The surface that this binder covered on NirD, the small subunit of nitrite reductase from Mumia, was built mainly from beta strands, with loops and short helical stretches around them. It offered an exposed strand edge, several hydrophobic side chains and a scattering of charged and polar groups.

The target's sequence was: MATSSGVATWVKVCDAGELVVGIGVSALIRGKQVALFKTDERSLRAVGNRDPYAGTQTMARGLVVQRDGHTLLAAPAGRELFDLETGQCVDDPMTRVPTYPVRVVNGFVEVCITTRG

The starting design, a minibinder of 87 residues, was: MKRLKVSLVIESTNKILQTGFFREEDADKTVDVLKEAAKNHGVDLDDDPEEINEKIKELFSLPENSKGSKTVQIKGSDEKIKIIKLA

Backbone model:
Amino acid sequence: MATSSGVATWVKVCDAGELVVGIGVSALIRGKQVALFKTDERSLRAVGNRDPYAGTQTMARGLVVQRDGHTLLAAPAGRELFDLETGQCVDDPMTRVPTYPVRVVNGFVEVCITTRG
Amino acid sequence: MKRLKVSLVIESTNKILQTGFFREEDADKTVDVLKEAAKNHGVDLDDDPEEINEKIKELFSLPENSKGSKTVQIKGSDEKIKIIKLA
């Protein structure tokens, strides 16, 4: 749970059937752009949609790859690799993207968002 | 709370540029997000933001299981973008 001093709230985003393994979708959730990925038949991941290298809201267009037991996201512009579980860039420990808890409840995908500026 | 599944599509080819999920509570930010998404694909939307905003509001007003679409002119081109609400 990536929380701070704010309130963590589960927000209904989409029908789970809208997600296809390996294909990211974007979502606007309480002002935050989130990239959602179904990484296999049982696993969902949610990260911030901002590509920290390109500065654009494009991470949902990235390519999901499996490497050395890790599920990674190759950023769409420069192909930098990010660990989808931790958000950390593989080759640059100083760079990471935010991650968000994600779950399925009653057939709907929910993402946990902390709302405190 | 109403939600939209929106696809940005090149009208002439039906090429899907990007699909995203939006919630009614974020409707006031949706225009900027869609313009940014189009620009990330090299497309500048020509309609002024208020016109696009009204098109988005009309899509949110549709019944939850209905489909709908709105078109937006691409700046400097004869092409249009369709903003498609999926049923």

The binder's second strand ran alongside the target strand carrying Ser26 and Leu28. Its first strand lay near the target's Lys12 and Glu18, a loop passed the target's Arg30 and Gly31, and its first helix reached toward the target's Gln33 and Arg61. All structures here, and all judgments of whether a swap raised, lowered or preserved binding, were computed rather than measured. Each round made one swap in the running best, which at first was the starting design.

In the first round, with Glu25Gln, the binder was predicted to grip the target far worse. Glu25, in the binder's loop, had rested against the target's Arg30 and formed a salt bridge with it. Glutamine has nearly the same shape but no charge, and the variant could not be placed on the target with confidence. The likely inference was that the negative charge itself mattered, and Glu25 stayed.

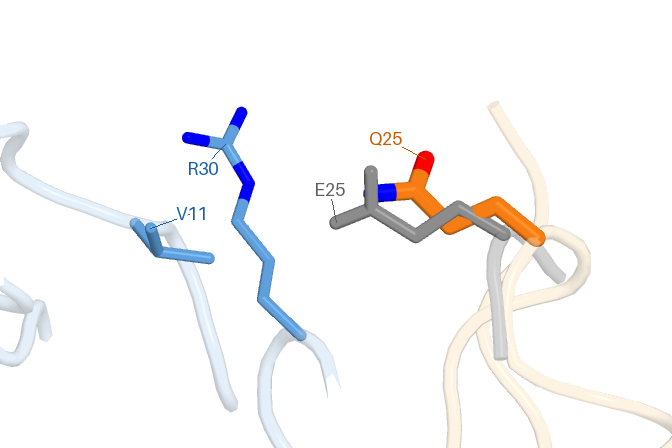
Glu25Gln is shown on the earlier design's pose near target Val11 and Arg30, with the old side chain in gray, the new one in orange and the target's residues in blue. Throughout, dashed lines are the polar contacts of just the one model drawn; the text counts only contacts that most of the models share.

When Thr19Val was introduced into the running best, predicted binding was left essentially unchanged. Thr19, on the binder's second strand, had made a backbone hydrogen bond to the target's Ser26, and valine made it too. Both residues are beta-branched and suit a strand, and a bond made through the backbone has no obvious need of threonine's hydroxyl. The swap was not carried forward.

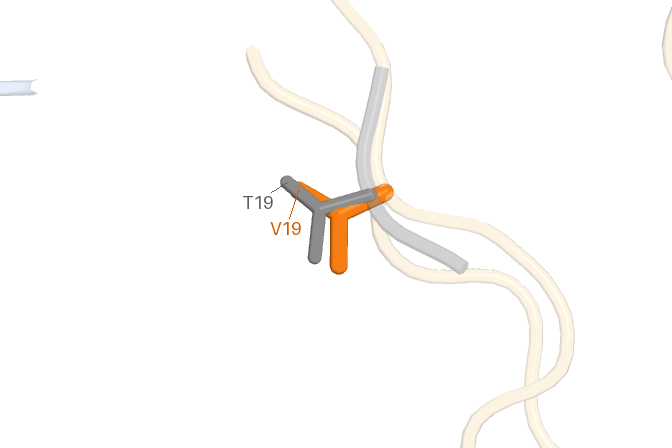
Thr19Val is shown in close-up, with no target residue near enough to be drawn.

The Lys29Met variant, set against the running best, was modelled as a far weaker binder. Lys29, on the binder's first helix, had lain against the target's Gly31, and methionine did the same, so the contacts did not explain the drop. The lost positive charge may have mattered within the binder itself, but that was conjecture. Lysine was retained.

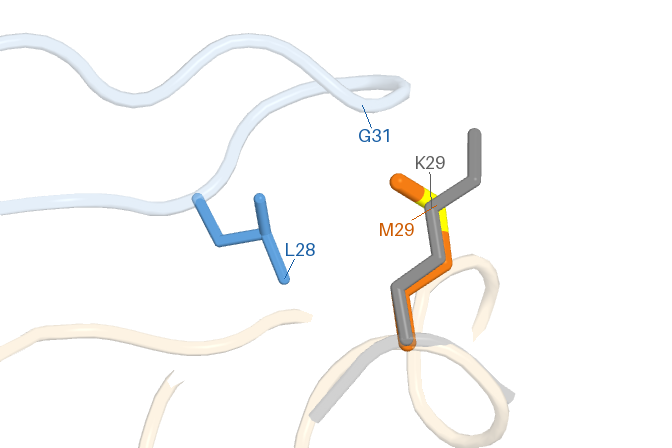
Lys29Met is shown beside target Leu28 and Gly31.

With His41Gln, the binder was predicted to hold the target more firmly. His41, on the first helix, had pressed against the target's Arg61, whereas glutamine only grazed it. No added contact accounted for the gain; possibly a flexible, neutral amide was easier to accommodate beside the arginine than a rigid ring. This variant became the running best, and Gln41 was carried forward.

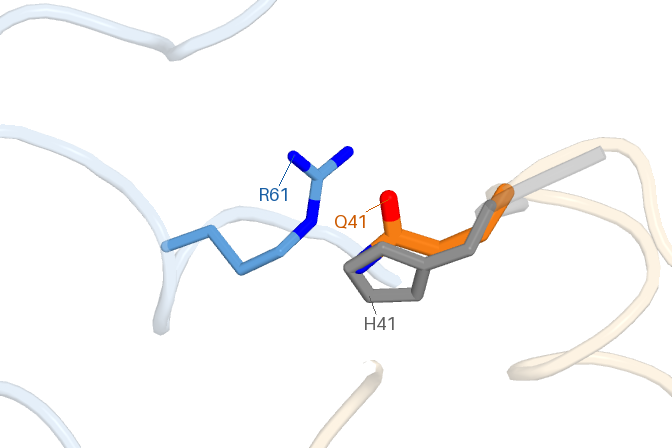
His41Gln is shown next to target Arg61.

Relative to the new running best, Arg23His weakened the predicted association with the target. Arg23, on the binder's second strand, had leaned on the target's Val11 and hydrogen-bonded to the backbone of its Lys12, despite sitting near the like charge of its Arg30. Histidine kept the Val11 and Lys12 contacts and added a hydrogen bond to the backbone of target Leu28, while the binder's Phe21 gained contact with target Val13. These apparent gains left the decline unexplained, a reminder that more contacts need not make a better design. Arginine stayed.

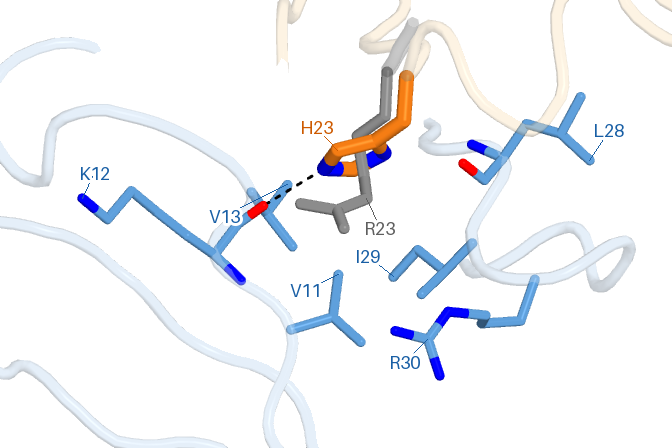
Arg23His is shown among target Val11, Lys12, Val13, Leu28 and Arg30.

With Asp26Gly, the binder was expected to grip the target far worse. Asp26, in the binder's loop, had nestled against the target's Leu28 and Arg30 and hydrogen-bonded to the backbone of Arg30 and Gly31. A short carboxylate is well suited to accepting bonds from the amides of a loop. Glycine removed that side chain and probably loosened the binder's own loop as well. No reliable bound arrangement emerged, and the swap was dropped.

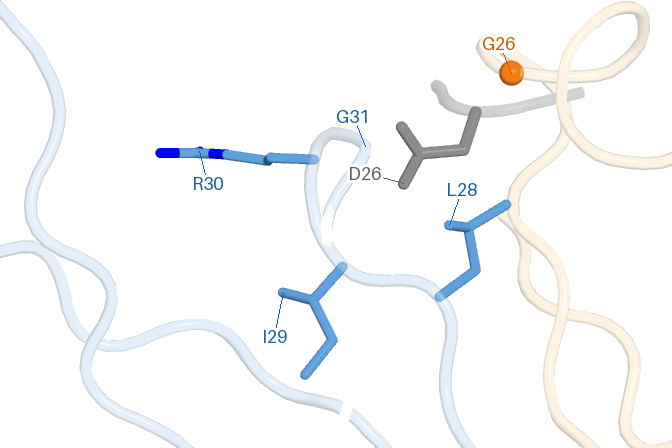
Asp26Gly is overlaid on the earlier design's pose, with target Leu28, Ile29, Arg30 and Gly31.

When Glu36Asp was introduced, computed binding remained about the same. Glu36, on the binder's first helix, had hydrogen-bonded to the target's Gln33 and touched its Gln57. Aspartate, shorter by one methylene, lost the bond and scarcely reached Gln57. Those contacts therefore seemed to contribute little, as often happens with polar contacts for which water can substitute. The running best kept glutamate.

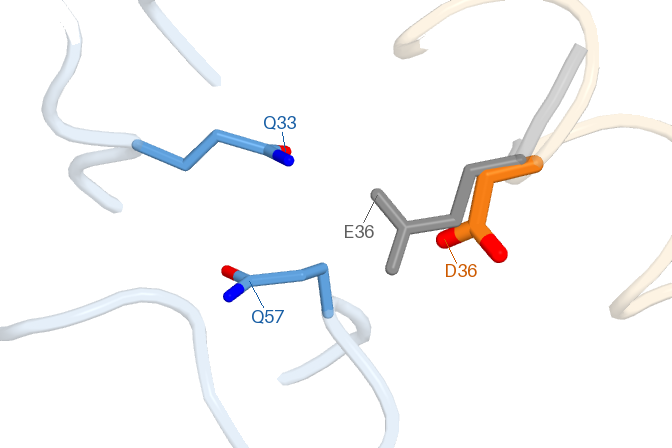
Glu36Asp is shown with target Gln33 and Gln57.

The Arg23Thr variant was predicted to be a far weaker binder than the running best. Threonine made no lasting contact with the target, giving up arginine's hold on Val11 and the Lys12 backbone. Elsewhere, the binder's Asp26 stopped packing against target Arg30, and its Lys29 came away from target Gly31. Threonine was probably too short to span the gap, which would fit the smaller penalty for histidine, a residue that still reached across. The swap was discarded.

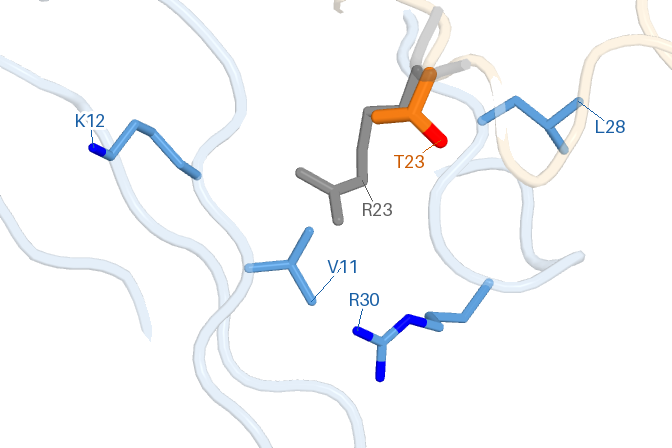
Arg23Thr is shown with target Val11, Lys12, Leu28 and Arg30.

With Gln41Ser, the modelled binder held the target about as firmly as before. Where glutamine had only brushed the target's Arg61, serine hydrogen-bonded to it, as did the binder's Gln18 and the backbone of its Ala37. These new bonds brought no clear benefit, perhaps because a surface arginine must give up bonds to water to form them. Gln41 remained.

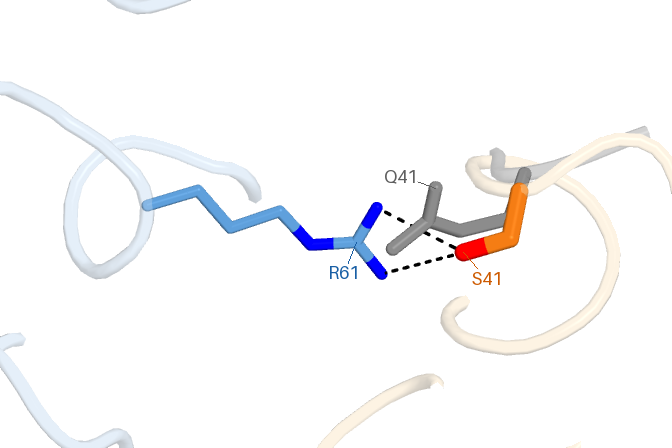
Gln41Ser is shown beside target Arg61.

Relative to the running best, Gln41Arg did not appreciably alter the predicted association. It replaced glutamine's light touch on the target's Arg61 with a positive charge close to that arginine, a repulsion that solvent and side-chain flexibility may have softened. Glutamine, serine and arginine thus fared alike at this helix position, suggesting that the earlier gain owed more to removing histidine than to anything particular about glutamine. The running best was unchanged.

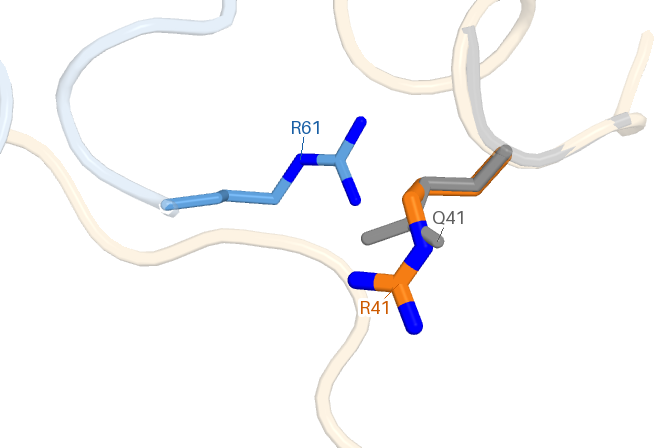
Gln41Arg is shown with target Arg61.

With Val33His, the binder's computed grip on the target was far worse. Val33, on the first helix, had sat against the target's Leu28 and Gln33, joining the binder's Phe22 and Asp26 around that leucine. Histidine is larger and more polar, and it probably fitted poorly in a space suited to a compact hydrophobic group. The variant's position on the target was uncertain, and valine was kept.

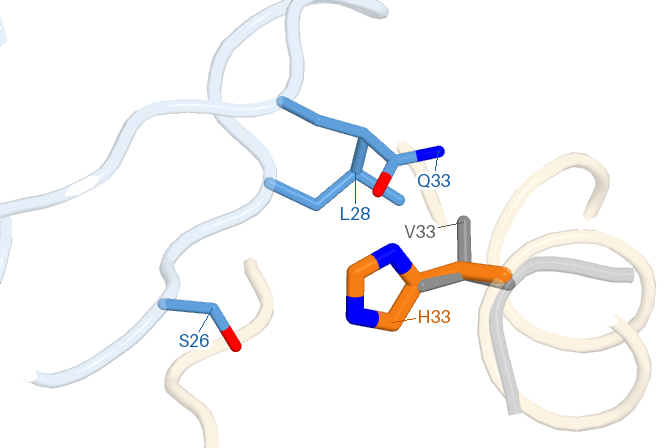
Val33His is shown near target Ser26, Leu28 and Gln33.

When Lys5Ala was introduced into the running best, predicted binding was weakened. Lys5, on the binder's first strand, had lain along the target's Glu18 and formed a salt bridge with it, whereas alanine hardly reached it. The binder's Arg3 left target Lys12 and took up a salt bridge with Glu18 instead. Its Thr19 also gained a backbone-to-backbone bond with target Ser26, and its Lys29 lost contact with target Gly31. The rearrangement apparently did not make up for the missing lysine, so Lys5 stayed.

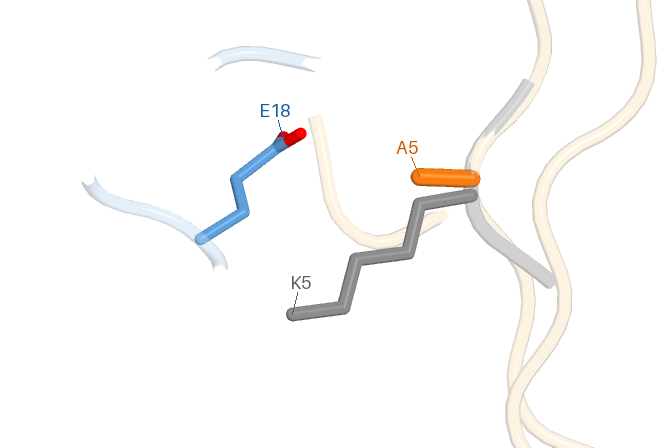
Lys5Ala is shown opposite target Glu18.

The Gly20Gln variant, set against the running best, was computed to be a far weaker binder. Gly20, on the binder's second strand, had made only glancing contact with the target's Ser26. Glutamine packed against that serine and hydrogen-bonded to it, so the contacts alone gave no reason for the loss. One possibility was that confining a polar amide beside the paired strands cost more than the bond repaid. The swap was not kept.

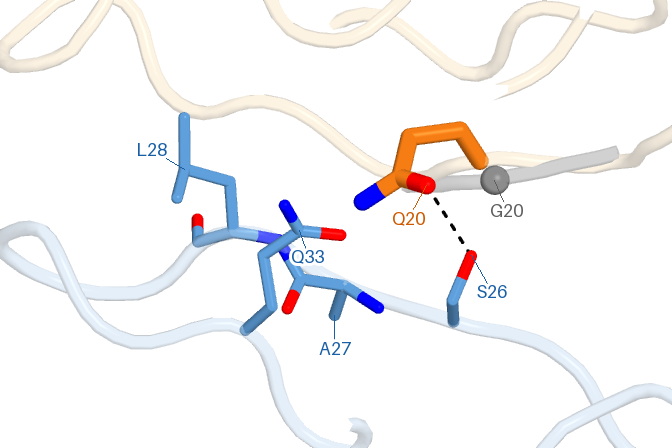
Gly20Gln is shown with target Ser26, Ala27, Leu28 and Gln33.

With Phe21Asp, the binder was predicted to hold the target far less firmly. The ring of Phe21, on the second strand, had covered the target's Cys14, Glu18, Val25 and Ala27, while its backbone paired with target Ser26 and Leu28. Aspartate would bring a small, charged group to a largely nonpolar patch, close to the negative charge of Glu18. That mismatch plausibly explained why no dependable model of the complex was obtained. Phenylalanine was retained.

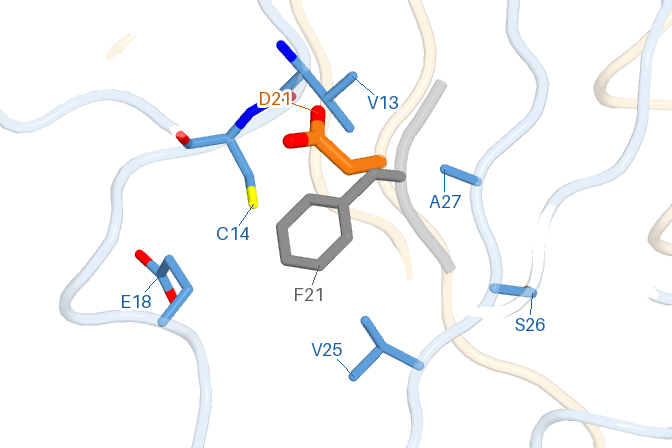
Phe21Asp is laid onto the earlier design's pose, among target Val13, Cys14, Glu18, Val25, Ser26 and Ala27.

Relative to the running best, Phe21Asn greatly weakened the predicted association. This variant also could not be positioned with any certainty. Since asparagine resembles aspartate but is neutral, charge repulsion could not account for both results. Their common feature was a small polar group replacing a large hydrophobic ring, which made the loss of packing the likelier cause. Phe21 again stayed.

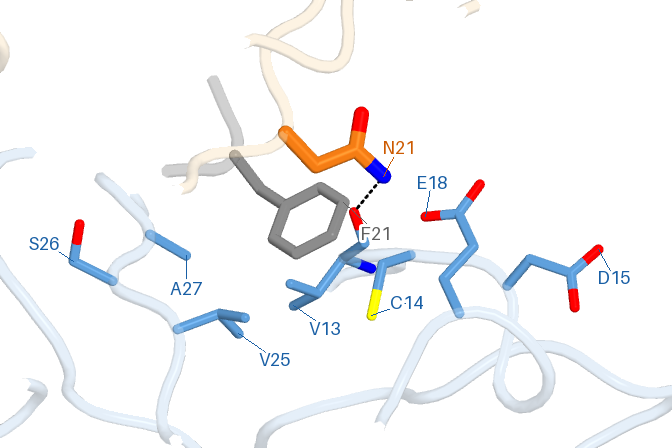
Phe21Asn is shown with target Val13, Cys14, Asp15, Glu18, Val25 and Ala27.

With Gly20Met, the binder was predicted to grip the target far better. Methionine, like glycine, only skimmed the target's Ser26, and the contacts changed elsewhere. The binder's Arg3 gained a hydrogen bond to the backbone of target Val13, and its charge no longer lay close to that of target Lys12. The binder's Thr19 settled against target Val25, its Gln18 exchanged a bond to target Ser26 for packing against Arg61, and its Lys29 lost touch with target Gly31.

Replacing a flexible glycine may have steadied the strand, but glutamine should have done some of that too and had fared far worse. Methionine's nonpolar character therefore probably mattered, perhaps through packing within the binder. This variant became the running best, carrying both Met20 and Gln41.

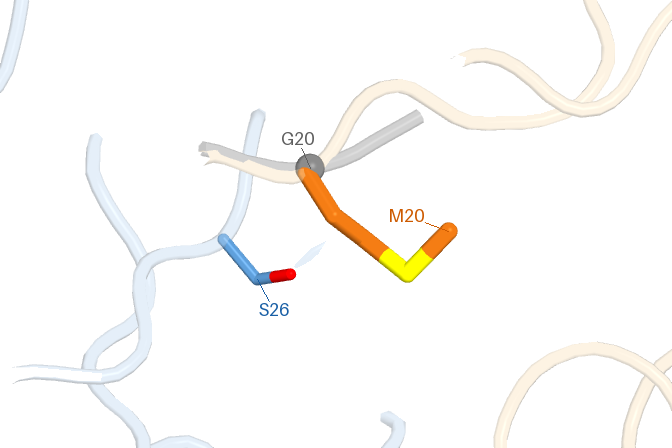
Gly20Met is shown beside target Ser26.

When Phe21Tyr was introduced into this running best, modelled binding was essentially unchanged. Tyrosine preserved the backbone pairing with the target's Ser26 and Leu28 and still covered its Val13, Cys14, Val25 and Ala27, although neither the ring nor the binder's Lys5 now packed against target Glu18. Beside the aspartate and asparagine results, this suggested that the patch favored a large aromatic ring and tolerated an added hydroxyl. The running best kept phenylalanine.

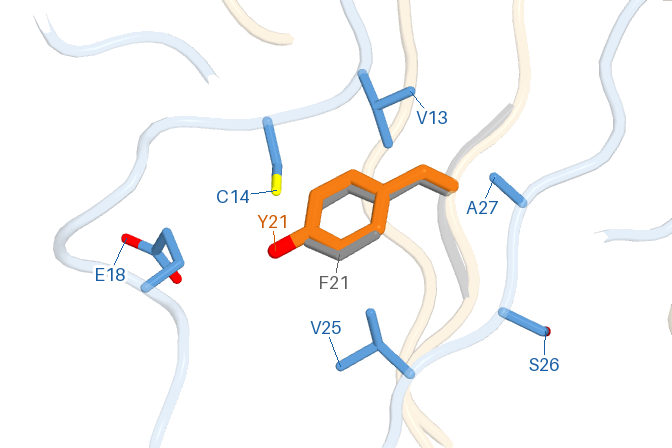
Phe21Tyr is shown among target Val13, Cys14, Glu18, Val25, Ser26 and Ala27.

The Arg23Glu variant was predicted to be a far weaker binder than the running best. Glutamate turned the like-charge pairing with the target's Arg30 into a salt bridge, but it abandoned target Val11 and the Lys12 backbone. The binder's Asp26 also stopped packing against Arg30, its Arg3 traded the bond to target Val13 for simple packing and again neared the charge of Lys12, and its Gln18 returned from target Arg61 to Ser26. As with threonine, losing the hold on Val11 and Lys12 seemed costly, and complementary charge did not compensate. Arg23 was kept.

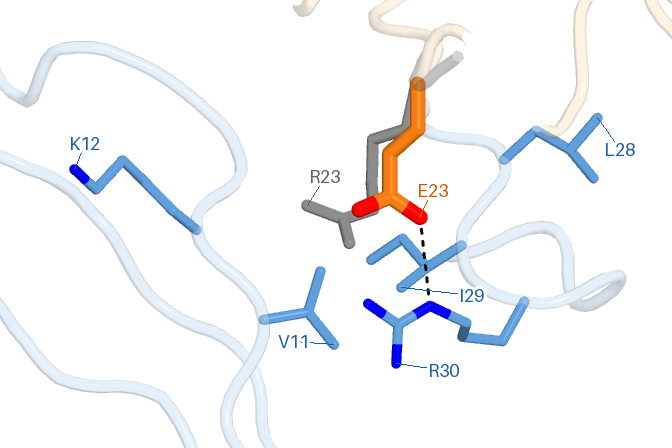
Arg23Glu is shown with target Val11, Lys12, Leu28, Ile29 and Arg30.

With Asp28Gly, the binder was expected to hold the target far less firmly. Neither aspartate nor glycine at this position in the first helix made a persistent contact with the target, so the effect was presumably indirect. The binder's Arg3 lost its bond to target Val13 and approached the charge of Lys12, its Gln18 left target Arg61, and its Val33 gained contact with target Gln33. Glycine tends to destabilize helices and may have unsettled the structure supporting the interface. The swap was rejected.

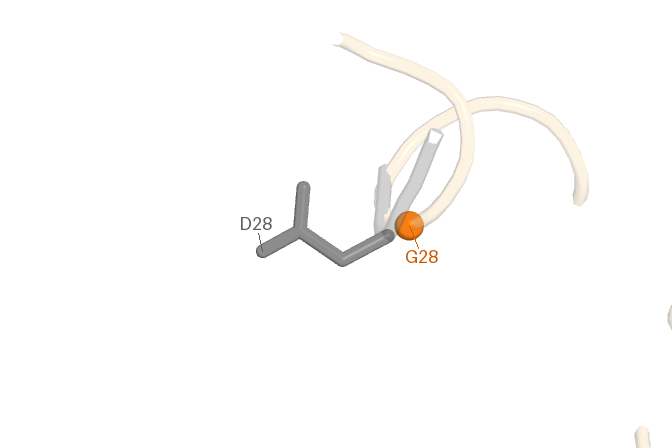
Asp28Gly is shown in close-up, with no target residue close enough to appear.

The best design overall combined Gly20Met and His41Gln. It was predicted to bind far better than the starting design, and its interface was modelled with confidence.

Its sequence was: MKRLKVSLVIESTNKILQTMFFREEDADKTVDVLKEAAKNQGVDLDDDPEEINEKIKELFSLPENSKGSKTVQIKGSDEKIKIIKLA

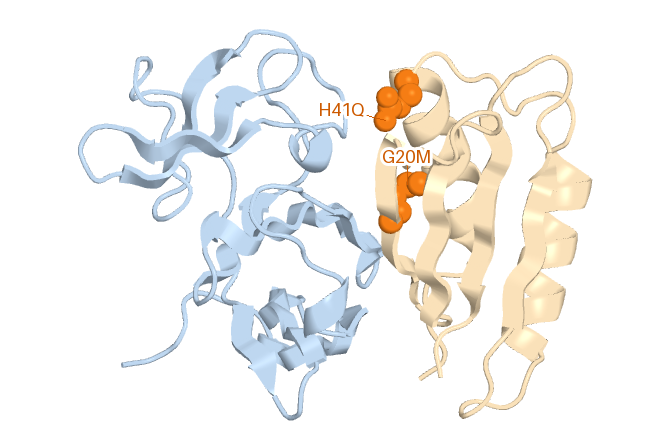
The whole final complex is shown with the target in pale blue, the binder in pale orange and the side chains introduced by Gly20Met and His41Gln as orange spheres.

Taken together, the predictions favored a binder strand paired with the backbone of the target's Ser26 and Leu28. On that strand they favored an aromatic ring at position 21 for the target's hydrophobic patch, arginine at 23 to reach target Val11 and the Lys12 backbone, and nonpolar methionine over glycine or glutamine at 20. Around it they favored acidic residues at binder positions 25 and 26 for the target's Arg30 loop, compact hydrophobic valine at 33 for target Leu28, and lysine at 5 for target Glu18.

Binder positions 19 and 36 tolerated conservative swaps, and 41 accepted glutamine, serine or arginine in preference to histidine. The predictions argued against small polar groups at 21, shorter or acidic replacements at 23, a bulky polar ring at 33, and removing either loop charge. They also favored keeping the binder's Asp28 and Lys29, which appeared to matter despite making little or no contact with the target.